# Refining a minibinder against propanediol dehydratase

The target is a protein chain from Enterococcus propanediol dehydratase, and the binder is a 71-residue minibinder.

Target sequence: MDKPAIIVYAEKLEEGLLNAFLYGIEEESIPYRVERKVYTDAAQTAYEAALASPLNVGIGYYQDTLCLHHKSLKRMEPYQVLAHVSIVPHVILRNFGSNAARIVKNTPLKSLELLEVNQ

Starting design: NKIIKLLEAMIELIEGESEEAYKALKELLEKLKSGEITPEEVKEALKEADKKNDPGNYYKYLIYMVDKIIN

The two are predicted to dock like this:
Amino acid sequence: MDKPAIIVYAEKLEEGLLNAFLYGIEEESIPYRVERKVYTDAAQTAYEAALASPLNVGIGYYQDTLCLHHKSLKRMEPYQVLAHVSIVPHVILRNFGSNAARIVKNTPLKSLELLEVNQ
Amino acid sequence: NKIIKLLEAMIELIEGESEEAYKALKELLEKLKSGEITPEEVKEALKEADKKNDPGNYYKYLIYMVDKIIN
Repeated sequence: MDKPAIIVYAEKLEEGLLNAFLYGIEEESIPYRVERKVYTDAAQTAYEAALASPLNVGIGYYQDTLCLHHKSLKRMEPYQVLAHVSIVPHVILRNFGSNAARIVKNTPLKSLELLEVNQ
Repeated sequence: NKIIKLLEAMIELIEGESEEAYKALKELLEKLKSGEITPEEVKEALKEADKKNDPGNYYKYLIYMVDKIIN
């Protein structure tokens, strides 16, 4: 049995952006493993990461989009999606990473909502 | 006002993260509320601030969102 880890498929993600959200996972004290893999889109990439994760939680990056996924969800319905990752405030990236760990811990998720006033 | 709400949300989010950005956004918010500046002038001020420094993507994201709201 592999060691417990959130799996992060981060092919071609700029290092500063990658580190910003990984810091969120680290501050929640949940182990993670980063791998250079990518599938057809961010949701699929995150889903494959969740399937590979002993903790059932995956993060996938594809073309400026991050997805947070869980093995039990429908493939096309990820937990959370962040578009425009290259310009997202780094504090929101940190919250996104924290949320991956919080799913594992079954604790309340942080808001990623700054950013859309939909009415 | 959507832009006022956007600025208020970002100010709350970055409190404790960046003193410089916090102060700059508070100033823009007050000027916008008083009518001293327009939404377009907010966007231009953010562009000028971004040219100097935006280490946490605070100004870049705001420029993007303000532009979406205006247009």

All structures and binding outcomes here are predictions from modelled interfaces, not measurements.

The binder meets the target with two helices and the loops beside them. From helix 1, Ala9, Met10 and Leu13 cover a hydrophobic patch made of target Pro89, Val91, Ile92 and Leu114, and nearby binder Glu17 forms a salt bridge with target Arg94. In the loop before helix 4, Gly56 and Asn57 hydrogen-bond to the target backbone between Ser86 and His90. From helix 4, Lys60, Tyr61 and Tyr64 gather around target Ile87.

Each variant is compared with the parent sequence, the best design up to that point. All replacements are in the binder.

## 1. Leu6Glu, Tyr58Trp and Lys60Arg

With Leu6Glu, Tyr58Trp and Lys60Arg together, predicted affinity falls. In helix 1, Glu6 rests on target Leu115, where leucine only grazed Leu114. Loop residue 58 stays marginal, and Arg60 lies against target Ile87 as lysine did. A carboxylate beside a hydrophobic side chain may be costly, but the replacements cannot be judged separately.

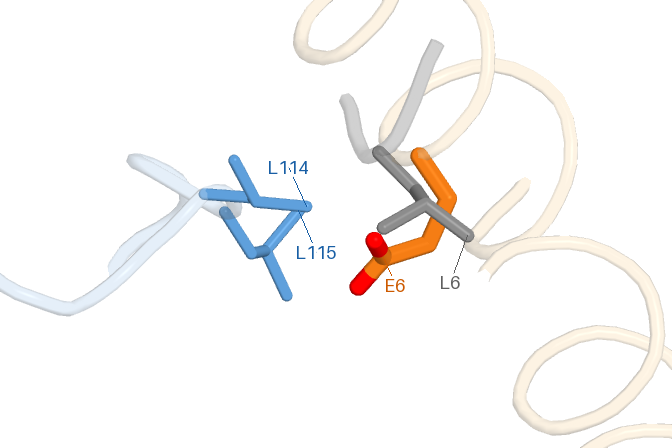
Leu6Glu near target Leu114 and Leu115, with the old side chain in gray, the new one in orange and target residues in blue. Dashes in these pictures mark polar contacts in a single prediction; the text goes by what most predictions agree on, which may be fewer bonds.

## 2. Leu13Ser

Leu13Ser leaves predicted affinity about the same. Leucine sat against target Val91, Ile92 and Leu114, whereas the small, polar serine only brushes Val91 and Leu114. Binder Tyr64 also loses hold of target His84. The contacts do not explain why these losses are tolerated, and the parent sequence is kept.

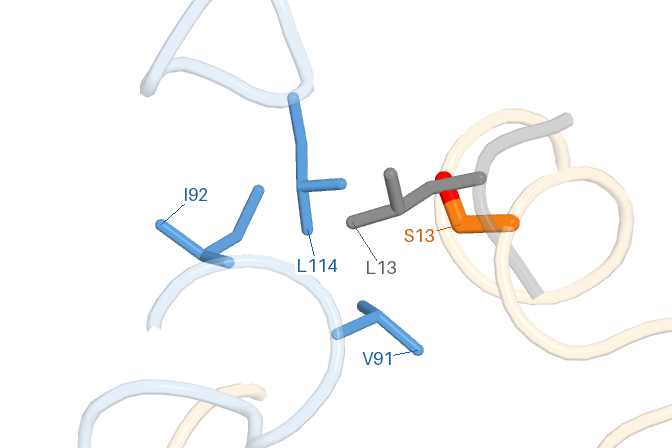
Leu13Ser beside target Val91, Ile92 and Leu114.

## 3. Glu17Lys, Lys43Leu and Lys52Glu

The predicted effect of Glu17Lys, Lys43Leu and Lys52Glu is negative. Lys17 still touches target Val91, but the salt bridge is gone and a positive charge now sits near target Arg94. Positions 43 and 52, in helix 3, make no lasting target contact before or after. The reversal at 17 is therefore the likeliest cause, though it is not tested alone.

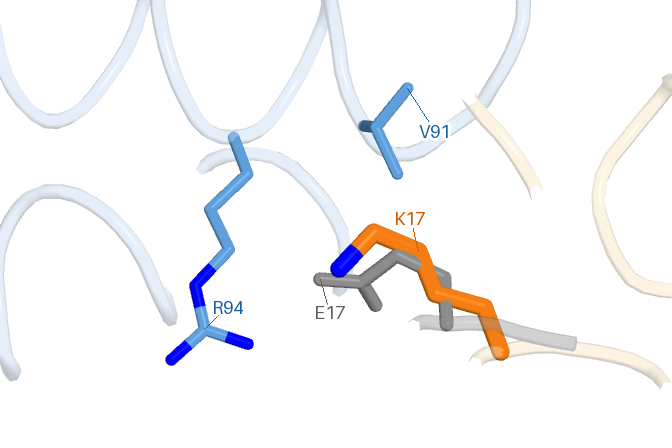
Glu17Lys with target Val91 and Arg94.

## 4. Met10Pro

Replacing Met10 with proline has a neutral predicted effect. Proline keeps the contact with target Leu114 but gives up Pro89. Elsewhere, the binder gains hydrogen bonds from Pro55 and Asn57 and loses the one from Tyr64, so the changes may offset each other. Proline usually strains a helix, and it is not carried forward.

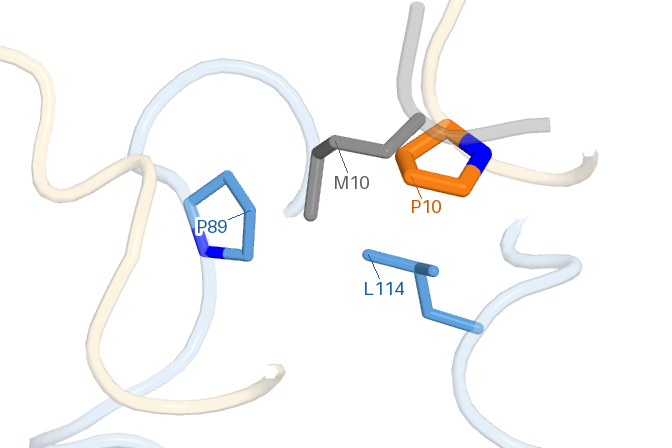
Met10Pro beside target Pro89 and Leu114.

## 5. Leu7Ile, Asn57Gly and Met65Asn

Combining Leu7Ile, Asn57Gly and Met65Asn is predicted to destabilize the complex greatly, and no reliable binding arrangement emerges. In the parent, Leu7 has no steady target contact and Met65 only skims target Leu115. Asn57, however, bonds to the backbone of target Ser86 and Val88 and lies against Ile87 and His90. Removing that side chain and loosening the loop is a plausible, unproven cause.

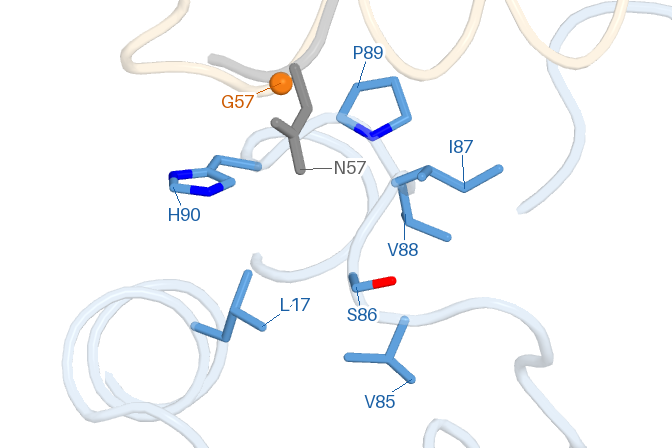
Asn57Gly beside target residues Val85 to His90.

## 6. Gly56Asn

Predicted affinity rises with Gly56Asn. Residue 56 keeps its backbone-to-backbone hydrogen bond with target His90, and the new side chain adds no contact of its own. The gains appear at binder Tyr61, which forms a backbone hydrogen bond with target Ile87 and meets Val88. Asparagine can adopt turn geometries typical of glycine while being less flexible, so it may steady the loop leading into helix 4. This variant becomes the parent sequence.

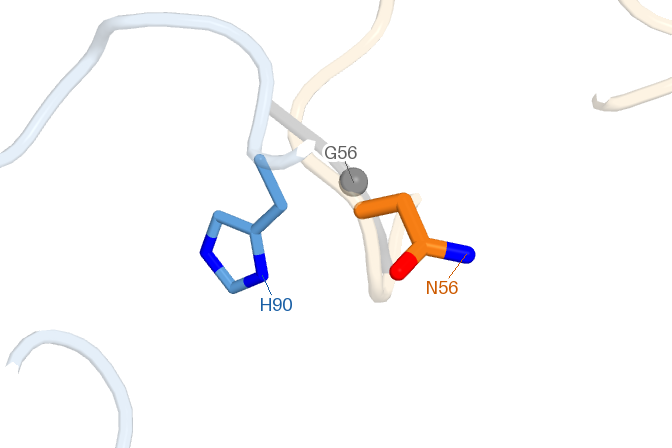
Gly56Asn next to target His90.

## 7. Leu13Trp, Asn56Thr and Tyr61Met

Leu13Trp, Asn56Thr and Tyr61Met together have a large negative predicted effect, leaving the binder's placement uncertain. All three positions touch the target in the parent: 13 at Val91 and Ile92, 56 at His90, and 61 at Ile87, Val88 and Leu115. Tryptophan could crowd the patch, or branched threonine could distort the loop, but no single cause can be identified.

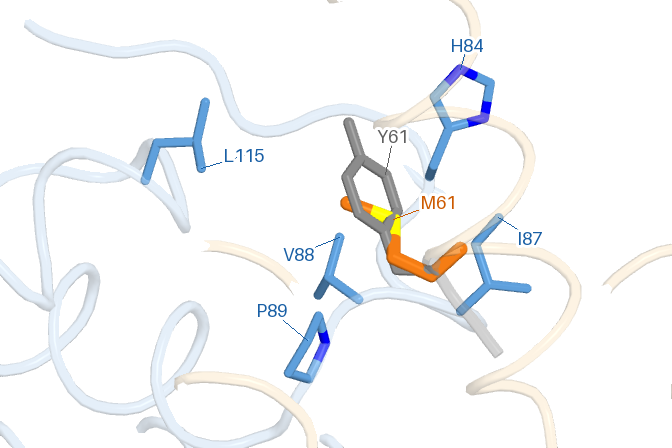
Tyr61Met among target His84, Ile87, Val88, Pro89 and Leu115.

## 8. Leu13Ile

With Leu13Ile, predicted affinity holds steady. Isoleucine stays on target Ile92 and trades Val91 for Leu114, while binder Tyr64 loses its hydrogen bond to target His84. One hydrophobic contact seems to serve as well as another here, and the parent sequence stands.

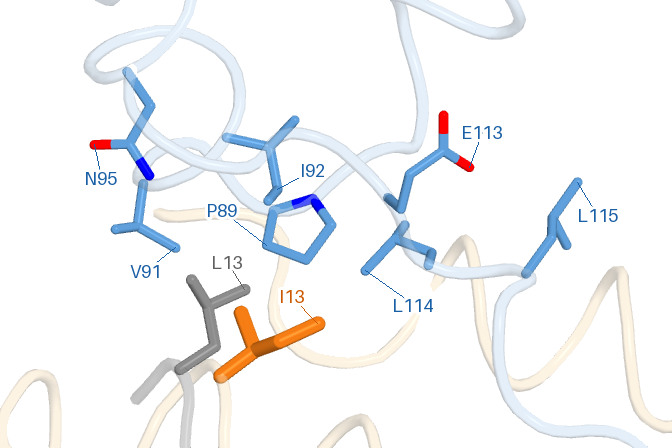
Leu13Ile near target Val91, Ile92 and Leu114.

## 9. Tyr61Gln

Tyr61Gln makes little difference to predicted affinity. The backbone hydrogen bond with target Ile87 survives, while side-chain packing moves from target Ile87, Val88 and Leu115 to Pro89 and Leu114. An aromatic ring is apparently dispensable if the new residue suits the helix and reaches the hydrophobic surface. The parent keeps its tyrosine.

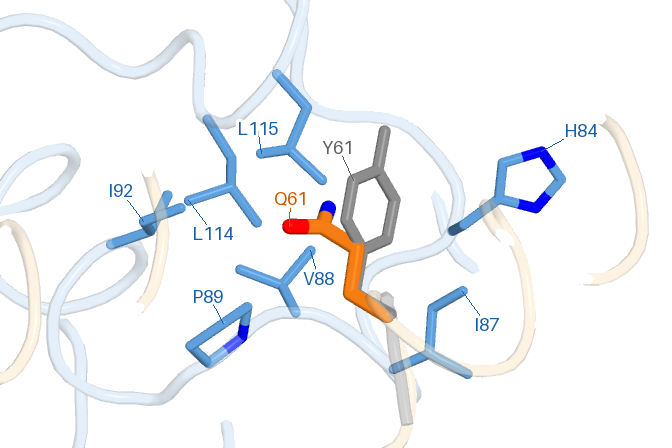
Tyr61Gln among target Ile87, Val88, Pro89, Leu114 and Leu115.

## 10. Leu13Ile, Asn57His and Tyr58Phe

The combination of Leu13Ile, Asn57His and Tyr58Phe is predicted to stabilize the complex. Ile13 rests on target Ile92. His57 keeps the bond to the target Ser86 backbone and the contact with His90, but lets go of Ile87 and Val88. Residue 58 remains without a steady partner. Along helix 4, Tyr61 gains a hydrogen bond to target Glu116 and Met65 settles against that residue, while Tyr64 loses its bond to target His84.

Leu13Ile was neutral alone, so the gain probably involves the loop replacements, perhaps through a shift of helix 4. All three enter the parent sequence.

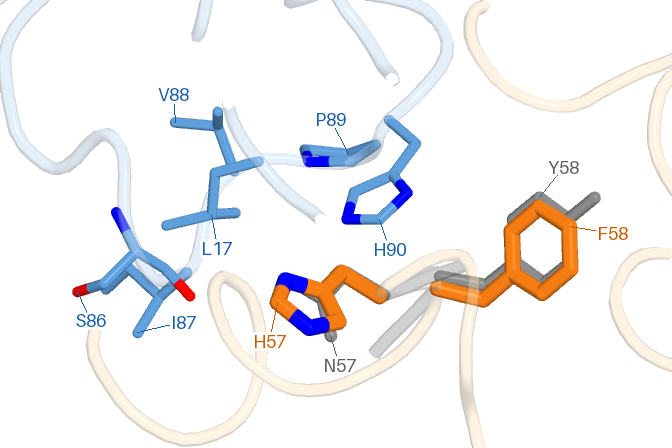
Asn57His and Tyr58Phe beside target residues Ser86 to His90.

## 11. Pro55Tyr, Asn56Tyr and Lys60Gln

Under Pro55Tyr, Asn56Tyr and Lys60Gln, predicted affinity falls steeply, and the complex cannot be modelled with confidence. In the parent, the backbones of Pro55 and Asn56 both hydrogen-bond to target His90, and Lys60 leans on target Ile87. Two bulky rings may upset the loop shape those bonds need, although Gln60 could also contribute.

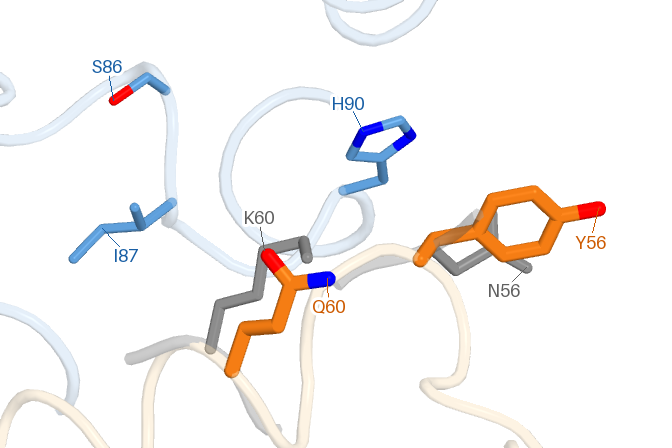
Asn56Tyr and Lys60Gln near target Ser86, Ile87 and His90.

## 12. Gly16Lys, Asn56Ala and His57Asp

Gly16Lys, Asn56Ala and His57Asp are predicted to destabilize the complex severely, with no trustworthy pose. Gly16 makes no regular target contact, though it may help its own loop turn. Alanine may suit the bend at 56 less well than asparagine or glycine. Aspartate at 57 would be unable to donate a side-chain hydrogen bond to the target Ser86 backbone. Any of these could matter.

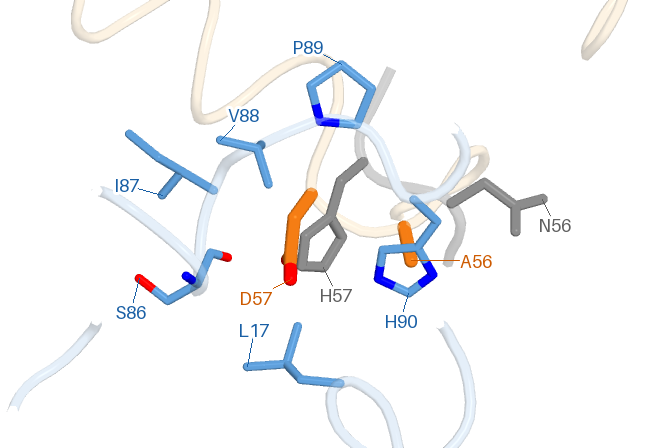
His57Asp and Asn56Ala, laid onto the parent's pose, beside target residues Ser86 to His90.

## 13. Met65Gln

For Met65Gln, the predicted effect is positive. Glutamine preserves methionine's packing against target Glu116 and Val117 and adds a hydrogen bond to the Val117 backbone. Binder Lys68 bonds to that backbone too, while Tyr61 loses its bond to target Glu116. An amide of similar length seems well suited to a loop with available backbone groups. Gln65 is carried into the parent sequence.

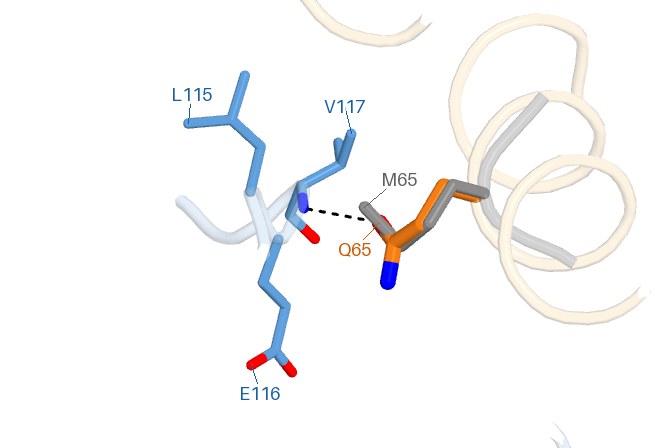
Met65Gln with target Leu115, Glu116 and Val117.

## 14. Lys60Glu

Lys60Glu lowers predicted affinity. Both side chains lie against target Ile87, and binder Tyr61 even gains contact with target His84, so the contacts do not account for the loss. Lysine's longer hydrocarbon stem or its positive charge may fit this site better.

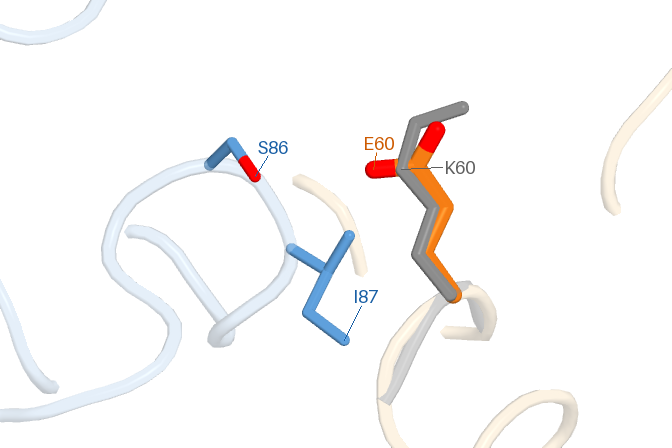
Lys60Glu near target Ser86 and Ile87.

## 15. Met10Phe

The predicted effect of Met10Phe is negative. Phenylalanine keeps methionine's contact with target Pro89 and also reaches Leu114, so more contact does not guarantee a better design. Since the smaller proline was tolerated in an earlier parent, the ring may be too bulky for this space.

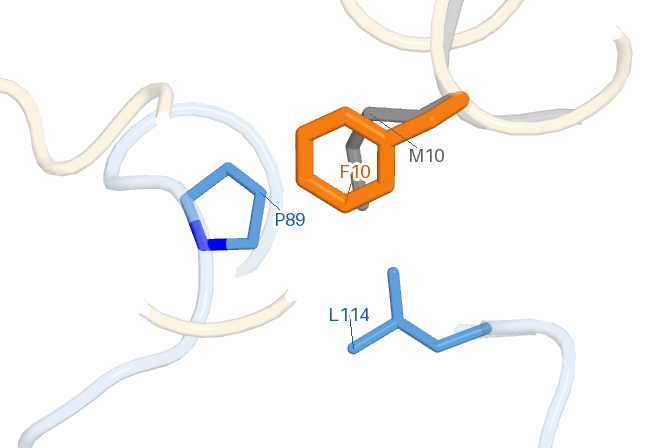
Met10Phe beside target Pro89 and Leu114.

## 16. Gln65Glu

Predicted affinity falls sharply with Gln65Glu. Residue 65 loses target Glu116 and Val117 and merely grazes Leu115, and the bonds from binder residues 65 and 68 to the Val117 backbone both vanish. Glutamate has nearly glutamine's shape, but lacks its hydrogen-bond donor and brings a negative charge near target Glu116. Because methionine also lacks a donor yet packs here, repulsion is probably a large part of the cost.

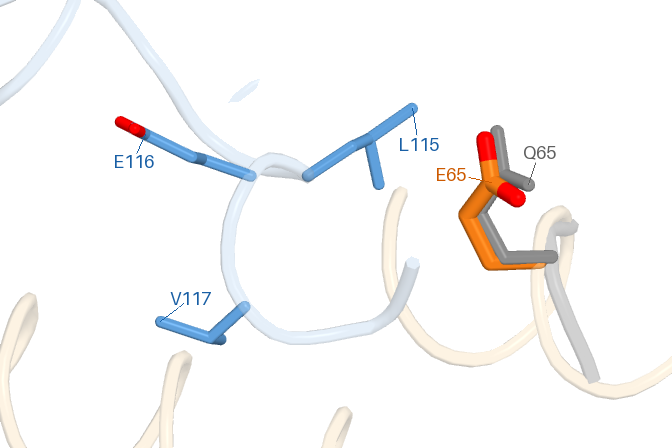
Gln65Glu with target Leu115, Glu116 and Val117.

## 17. Pro55His

Pro55His has a strongly negative predicted effect, and the binder finds no dependable position. Proline's contribution was a backbone hydrogen bond to target His90, which histidine could in principle also make. The proline ring therefore probably matters by holding the loop in shape.

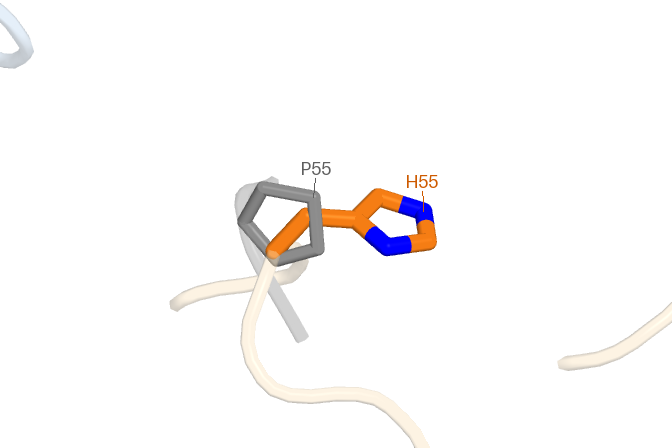
Pro55His laid onto the parent's pose, with no target residue close enough to be drawn.

## 18. Tyr61Val

Tyr61Val is predicted to destabilize the complex greatly, and the resulting pose is uncertain. In the parent, tyrosine spans target Ile87, Val88, Leu114 and Leu115 and hydrogen-bonds to the backbones of Ile87 and Leu115. Glutamine was tolerated in an earlier parent, so losing the ring is unlikely to be the whole story. Short, branched valine probably lacks the reach and suits the helix less well.

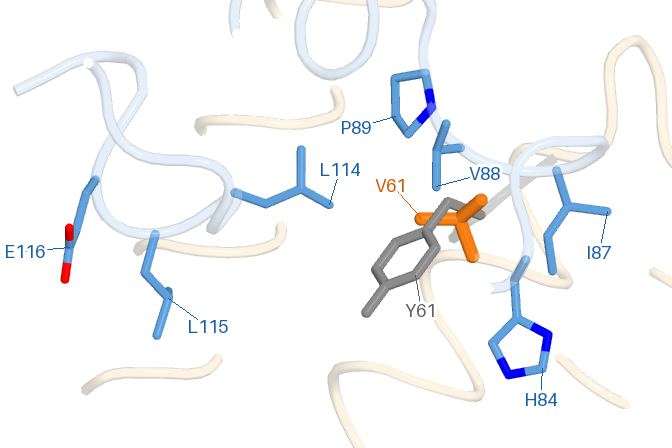
Tyr61Val among target Ile87, Val88, Leu114 and Leu115.

## The resulting design

The best design is variant 13, which carries Leu13Ile, Gly56Asn, Asn57His, Tyr58Phe and Met65Gln. Its predicted binding is far better than that of the starting design, and its interface is modelled with confidence.

Final sequence: NKIIKLLEAMIEIIEGESEEAYKALKELLEKLKSGEITPEEVKEALKEADKKNDPNHFYKYLIYQVDKIIN

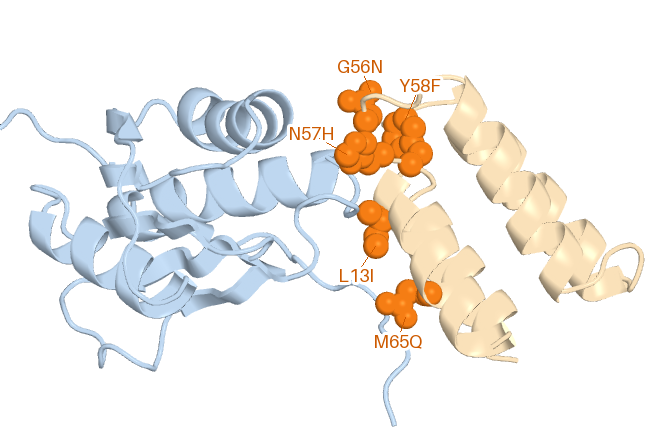
The final complex, with the target in pale blue, the binder in pale orange and side chains that differ from the start as orange spheres.

## What this target wants from a binder

The predictions favor a well-shaped loop against target Ser86 to His90, with proline at binder position 55, asparagine at 56 and a hydrogen-bond donor such as histidine or asparagine at 57. Along helix 4, they favor lysine at 60 and a long side chain, tyrosine or glutamine, at 61. Neutral glutamine at 65, joined by Lys68, engages the target Val117 backbone.

Helix 1 covers the hydrophobic patch with more latitude, accepting leucine, isoleucine or even serine at 13. Binder Glu17 appears worth keeping opposite target Arg94.

The predictions argue against replacing Pro55, and against glutamate at 60 or 65, valine at 61 and phenylalanine at 10.